The target is a CopG family transcriptional regulator from Myxococcia. Its site combines an exposed strand edge with a largely nonpolar helix face, and the binder is a nanobody. Every structure and outcome here is computed, and none is measured at the bench.

Target sequence: MPKHQRKLRIYISADALALLKHLDYPCSEEVLASAKRVEGLEDEGMDYELSGTRDDFESLAGWVAGDANHADRRQKRKLALLLALSDALEAVL

Starting nanobody: QVQLQESGGGLVQPGGSLRLSCAASGTGANMDYTGWYRQAPGKERELVASILSDVMLIYAESVEGRFTISRDNVKNTLYLQMNSLKPEDTAMYYCRDYKSKSWGQGTQVTVSS

Modelled complex:
Amino acid sequence: MPKHQRKLRIYISADALALLKHLDYPCSEEVLASAKRVEGLEDEGMDYELSGTRDDFESLAGWVAGDANHADRRQKRKLALLLALSDALEAVL
Amino acid sequence: QVQLQESGGGLVQPGGSLRLSCAASGTGANMDYTGWYRQAPGKERELVASILSDVMLIYAESVEGRFTISRDNVKNTLYLQMNSLKPEDTAMYYCRDYKSKSWGQGTQVTVSS
């Protein structure tokens, strides 16, 4: 299977999912629609599962990084979460 | 410079379980951004699972529901609990520290009847 077609399951917090839904990036509709609540990961801080291909998450990573680079620095909570999402996606992808 | 040492690999029958460990040492070592990869003979190294601070966990779909990544930040140790092992899981398993871009030397997992 080509690397970009490999399927991934990604677990994120409720706050992270809410931010991604609010931003509603192009090509994110199917990934966000895949969201399912999960239990048993509270110690890790994870509330939702997203599914998609590596290519889907690479596209998401690009949009998140762009917003993190141009975010209003006065919106400190939003900026912190964008930076954390960008750092996480870039580390693994 | 972070140094990583994997352990816990071995030979196991299909359906069996193993728990891999990765101990991190060196200045600034922690388990905040870490993951497991594997490489079978003749194949490219592939992501198995990552734990990324309190922000994100990632699993390859092929291991979802069977493998669990976890960490102990007091011991600076990353774990991979592998259950319901299949011959397709046979590979050298590596841990990675994403911030230093360091790799361990690997631990062999062989699943064979």

Numbering is sequential along each chain and follows no antibody scheme. The nanobody's CDR2 pairs with the target strand through backbone hydrogen bonds to Arg9 and Tyr11, while side chains from all three CDRs meet the target helix between Ala84 and Val92. Each candidate modifies the incumbent, the best design so far.

## Candidate 1: S50M

Ser50, in the nanobody's CDR2, only grazes target Val92. With methionine there, the candidate scores below the starting design. Met50 brushes target Ala91 instead, and although contacts appear with target Asp87 and Ser13, binder Leu47 and Leu52 leave Val92 and a backbone bond to target Arg9 disappears. The longer side chain probably shifts the docking.

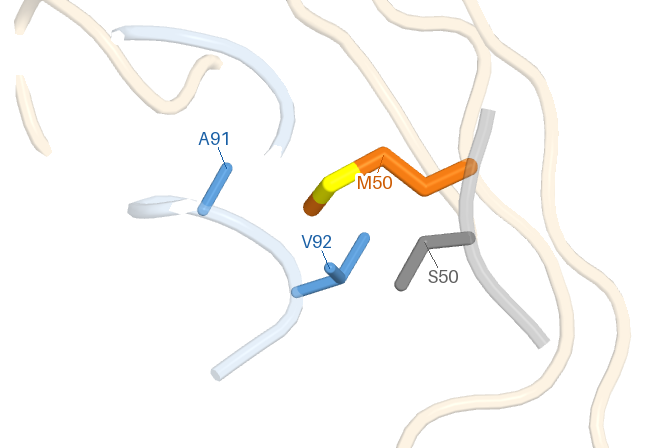
S50M beside target Ala91 and Val92, with the old side chain gray, the new one orange and target residues blue. Here and below, any dashes link polar atoms that lie close in one sampled model; the description keeps to bonds found in a majority of the models.

## Candidate 2: L52F

Binder Leu52, which rests on target Ala88 and Val92, becomes phenylalanine. Computed binding goes down. No reliable pose emerges, so I can only suggest that a rigid ring fits this helix face poorly.

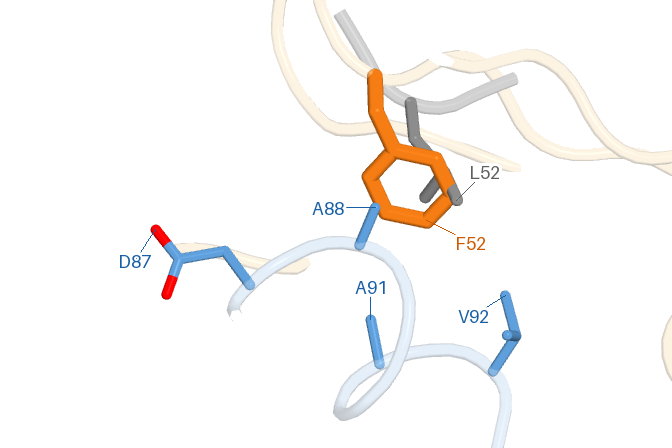
L52F with target Asp87, Ala88, Ala91 and Val92.

## Candidate 3: M56G

Glycine replaces binder Met56, which reaches between Ile10 and Ile12 of the target strand and Ala88 and Leu89 of its helix. The candidate comes out far behind in the prediction. Its placement is uncertain, plausibly because glycine empties a hydrophobic pocket and loosens the backbone.

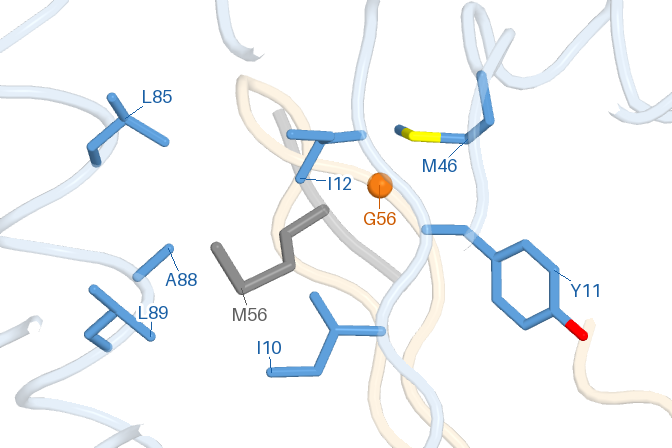
M56G laid onto the incumbent's pose, among target Ile10, Ile12, Ala88 and Leu89.

## Candidate 4: S50A

This mutation removes the hydroxyl from binder Ser50, at the fringe of target Val92. Computed binding goes up, and S50A joins the incumbent. Ala50 still only skims Val92, while binder Val55 gains contact with target Ala88. A small nonpolar group may suit this spot without the crowding that methionine could cause.

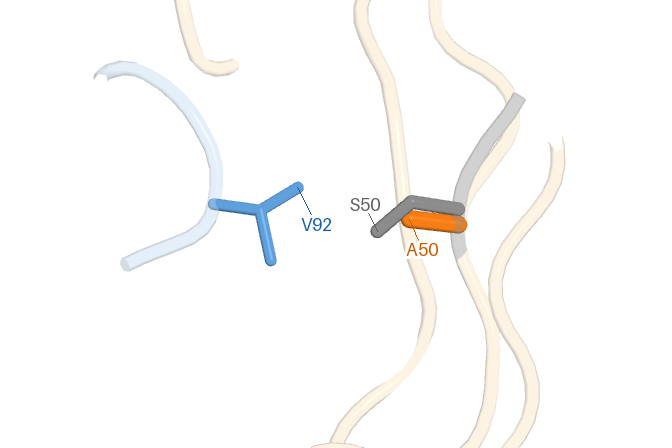
S50A next to target Val92.

## Candidate 5: M56W

Tryptophan takes the place of binder Met56 in the pocket between target strand and helix. The mutation is predicted to be very harmful. The complex has no dependable pose, and the indole is likely too bulky for the space.

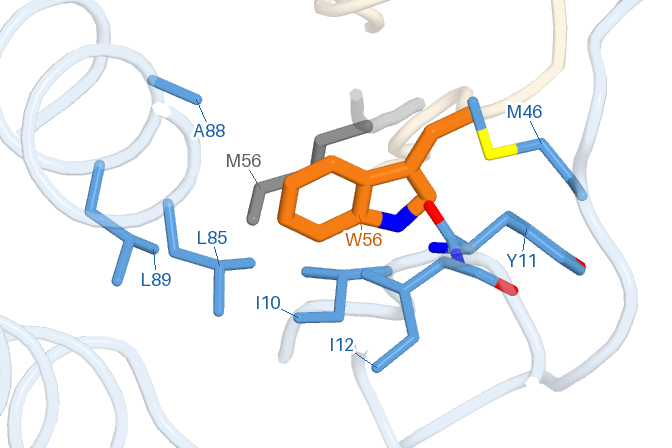
M56W overlaid on the incumbent's pose, with target Ile10, Ile12, Ala88 and Leu89.

## Candidate 6: V55F

Binder Val55, lying against target Ala84, Leu85 and Ala88, is enlarged to phenylalanine. This scores far below the incumbent. The new contacts cannot be read with confidence, but valine may already fill the room beside the helix.

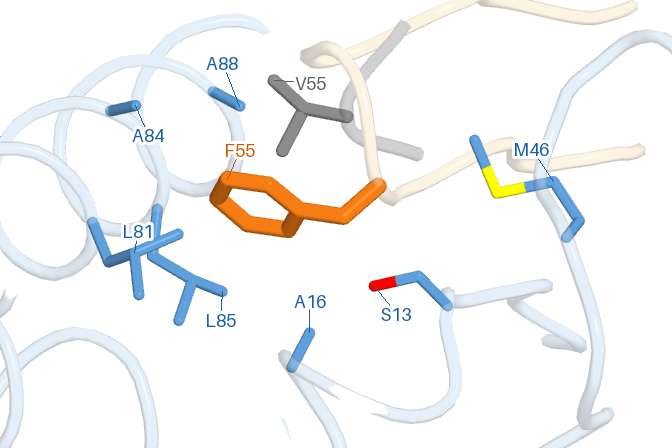
V55F with nearby target residues, including Ala84, Leu85 and Ala88.

## Candidate 7: Y98E

In the nanobody's CDR3, Tyr98 covers target Ala91 and Val92. With glutamate instead, computed binding goes down sharply. Glu98 keeps only Ala91, and packing elsewhere on target Arg6, Leu8 and Ala88 is lost. A carboxylate is presumably a poor substitute for a ring over this nonpolar patch.

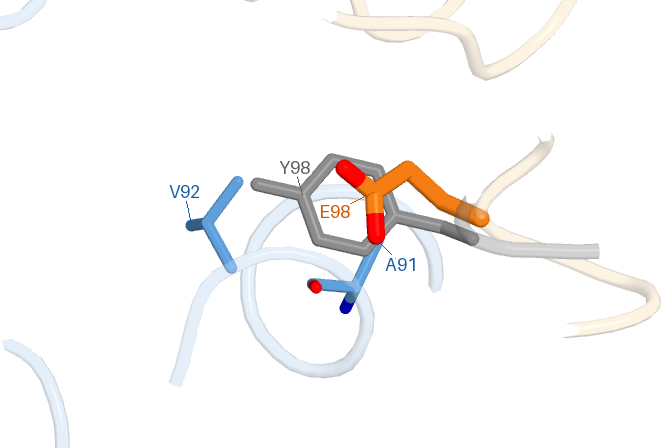
Y98E beside target Ala91 and Val92.

## Candidate 8: L52G

Here binder Leu52 loses the whole side chain that touches target Ala88 and Val92. The prediction puts this candidate far behind. It yields no trustworthy docking, which suggests that leucine's cover of the helix, or its firmer backbone, helps seat CDR2.

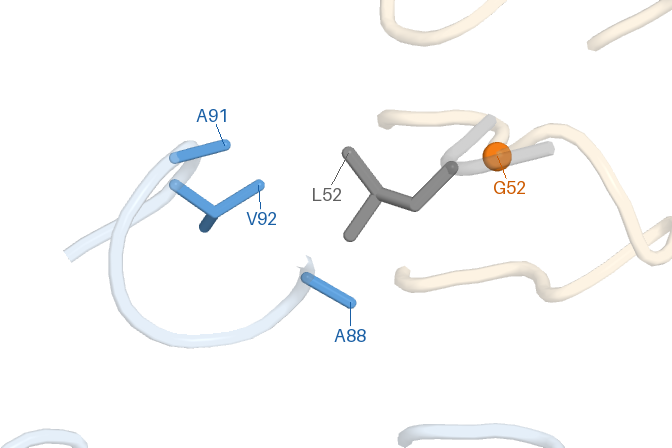
L52G placed on the incumbent's pose, near target Ala88, Ala91 and Val92.

## Candidate 9: L57F

Binder Leu57 makes a backbone hydrogen bond with target Tyr11 and nestles against that residue, Leu41, Glu44 and Met46. Changing it to phenylalanine is predicted to be harmful. Phe57 keeps everything except the Leu41 contact, so a flat ring seems to match this hollow less well than branched leucine.

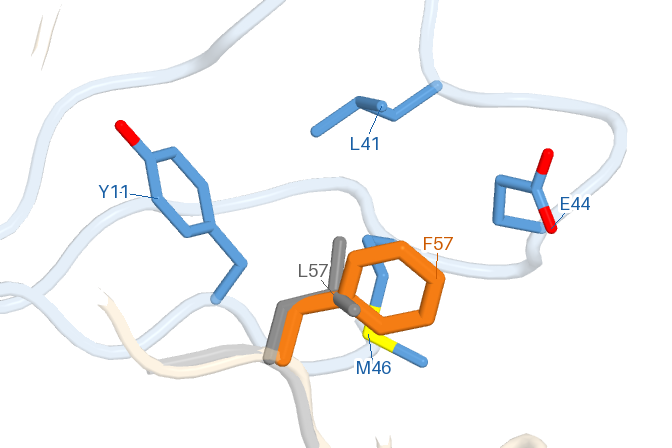
L57F among target Tyr11, Leu41, Glu44 and Met46.

## Candidate 10: L52M

Methionine replaces binder Leu52 over target Ala88 and Val92. The candidate scores below the incumbent. Met52 reaches the same residues, though binder Val55 slips off Ala88. The contacts explain little, but ordering a more flexible chain may carry a cost.

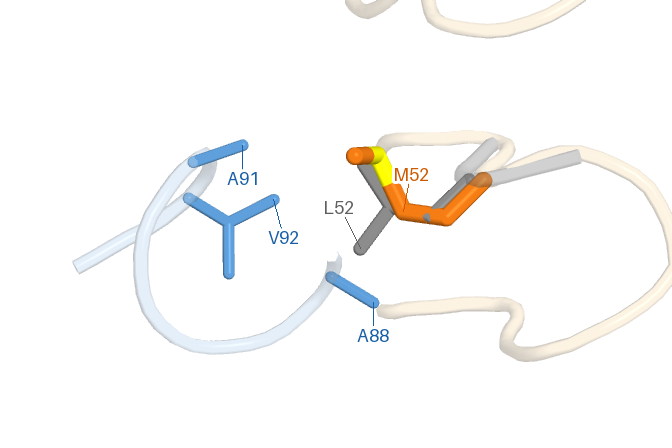
L52M with target Ala88, Ala91 and Val92.

## Candidate 11: L57M

Binder Leu57, between target Tyr11 and the stretch from Leu41 to Met46, becomes methionine. Computed binding goes a long way down. The backbone bond survives, but the Leu41 contact is lost, and among other rearrangements binder Glu46 gives up its salt bridge to target Arg6. Hydrophobicity without leucine's shape appears insufficient.

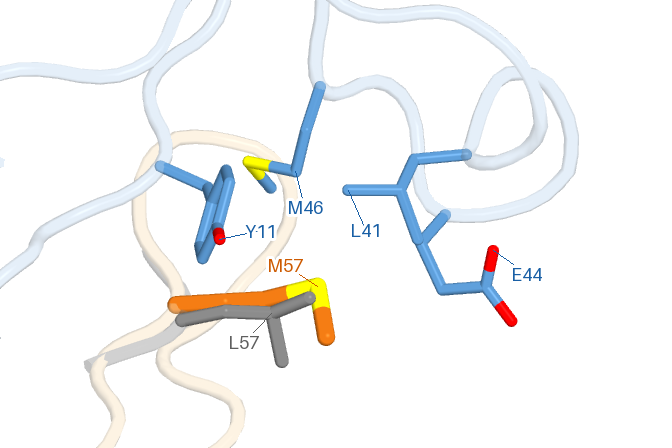
L57M beside target Tyr11, Leu41, Glu44 and Met46.

## Candidate 12: M56L

Leucine stands in for binder Met56 against target Ile10, Ile12, Ala88 and Leu89. It comes out far behind in the prediction, with no convincing pose. Taken with glycine and tryptophan, this suggests that the pocket needs methionine's slender, unbranched reach.

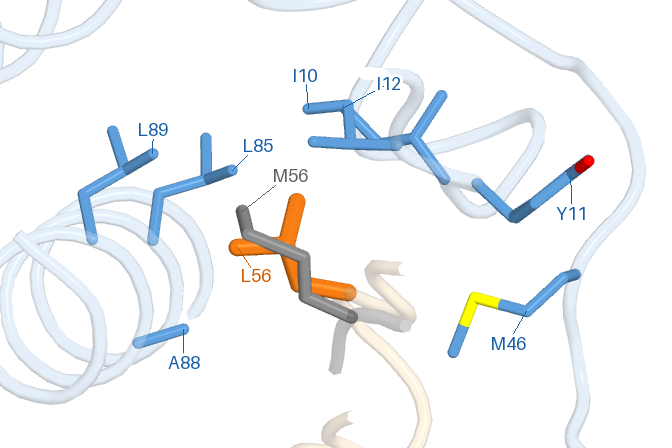
M56L superposed on the incumbent's pose, with target Ile10, Ile12, Ala88 and Leu89.

## Candidate 13: L57K

This mutation puts lysine where binder Leu57 meets target Tyr11, Leu41, Glu44 and Met46. It scores far below the incumbent. Lys57 retains the backbone bond but trades Leu41 and Glu44 for target Asp43, and binder Ile58 leaves target Leu8. The nearby acids apparently cannot compensate for the lost nonpolar fit.

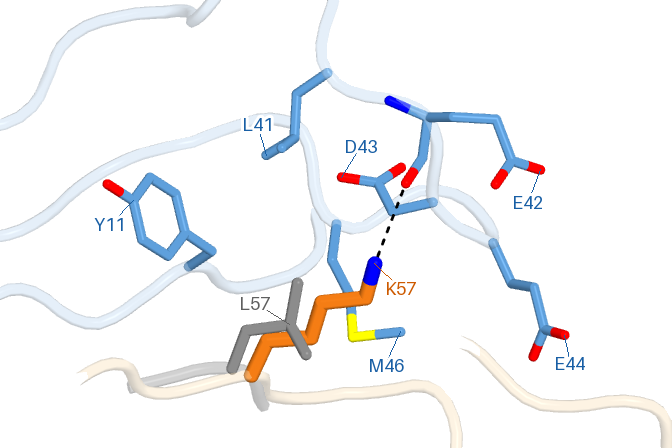
L57K with target Tyr11, Leu41, Asp43, Glu44 and Met46.

## Candidate 14: Y59T

Binder Tyr59 bonds through its backbone to target Arg9 and leans on target Tyr11. Threonine is predicted to be harmless but no improvement, so the incumbent keeps tyrosine. Thr59 holds the backbone bond and loses the Tyr11 contact, implying that the main chain matters more here than the ring.

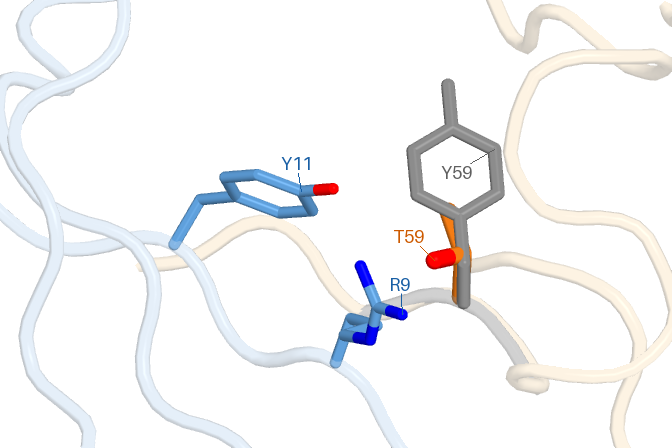
Y59T alongside target Arg9 and Tyr11.

## Candidate 15: I58V

Binder Ile58, which touches target Leu8, Ile10 and Val92, is shortened to valine. The candidate comes out ahead in the prediction and becomes the incumbent. Val58 keeps the same partners while binder Val55 loses target Ala88, so the contacts do not explain the gain. Perhaps the smaller residue sits with less strain.

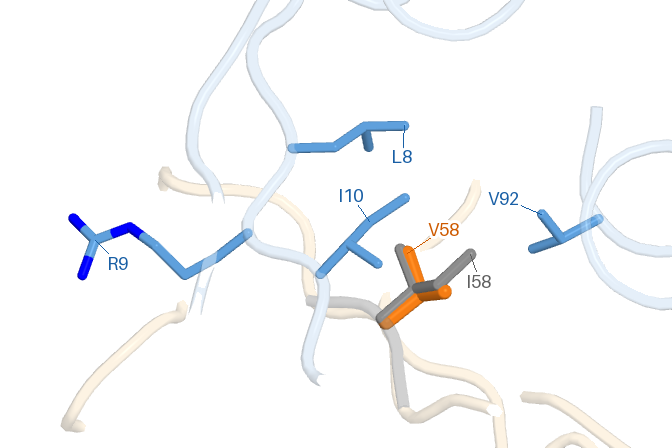
I58V among target Leu8, Arg9, Ile10 and Val92.

## Candidate 16: T34S

Thr34, in the nanobody's CDR1, has no consistent contact with the target. With serine, computed binding goes up, and the mutation is kept. Ser34 makes no lasting contact either, and binder Glu46 packs less closely against target Arg6. The benefit may be indirect, through the nanobody's own fold.

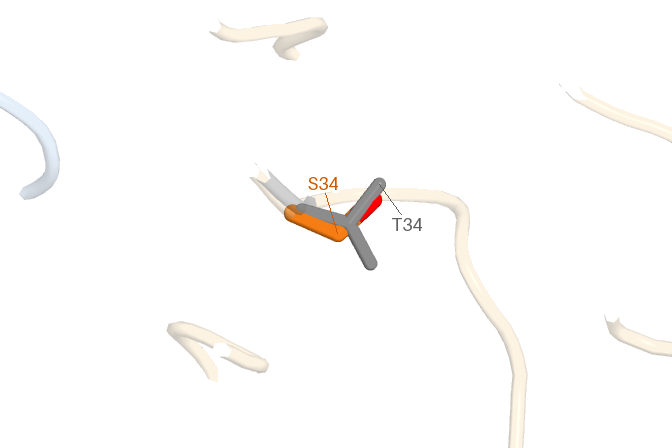
T34S, with no target residue near enough to draw.

## Candidate 17: Y98T

Threonine replaces binder Tyr98 over target Ala91 and Val92. The mutation is predicted to be strongly harmful. Thr98 reaches only Ala91, and despite new contacts elsewhere, binder Leu52, Leu57 and Val58 lose target Val92, Leu41 and Leu8, respectively. As with glutamate, removing the ring seems to unsettle the wider interface.

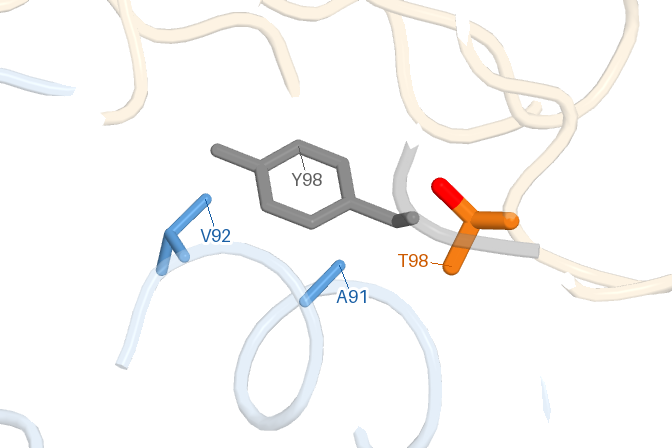
Y98T next to target Ala91 and Val92.

## What the predictions favor

The best design carries T34S/S50A/I58V and scores far above the start, with a confidently predicted interface.

Final nanobody: QVQLQESGGGLVQPGGSLRLSCAASGTGANMDYSGWYRQAPGKERELVAAILSDVMLVYAESVEGRFTISRDNVKNTLYLQMNSLKPEDTAMYYCRDYKSKSWGQGTQVTVSS

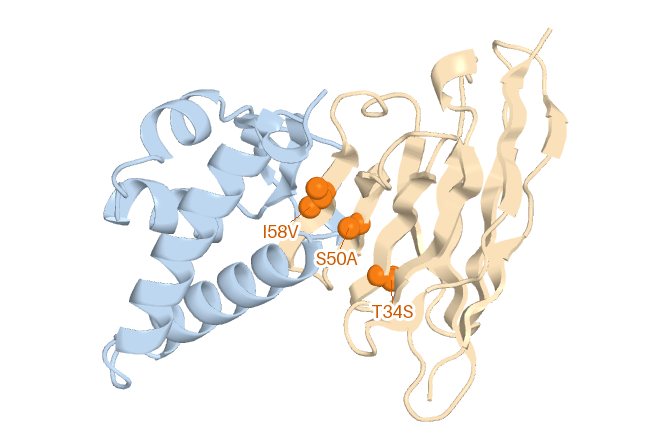
The final complex, with the target pale blue, the nanobody pale orange and the T34S/S50A/I58V side chains as orange spheres.

The predictions favor a binder that pairs with the target strand, using the backbone at binder positions 57, 59 and 61 to meet target Tyr11, Arg9 and Lys7. Around it, binder Glu46 forms a salt bridge with target Arg6, and binder Glu61 and Glu64 with target Arg9, though no candidate tests these.

The binder's nonpolar side chains appear to need particular shapes: methionine at 56 between strand and helix, leucine at 57 reaching target Leu41, and Leu52, Val55 and Tyr98 along the helix. Smaller residues are preferred at 34, 50 and 58, namely serine, alanine and valine, while 59 tolerates threonine. The changes to avoid are extra bulk at 50, 52, 55 or 56, glycine at 52 or 56, lysine at 57 and loss of the ring at 98. Even conservative hydrophobic swaps at 52, 56 and 57 lower predicted binding.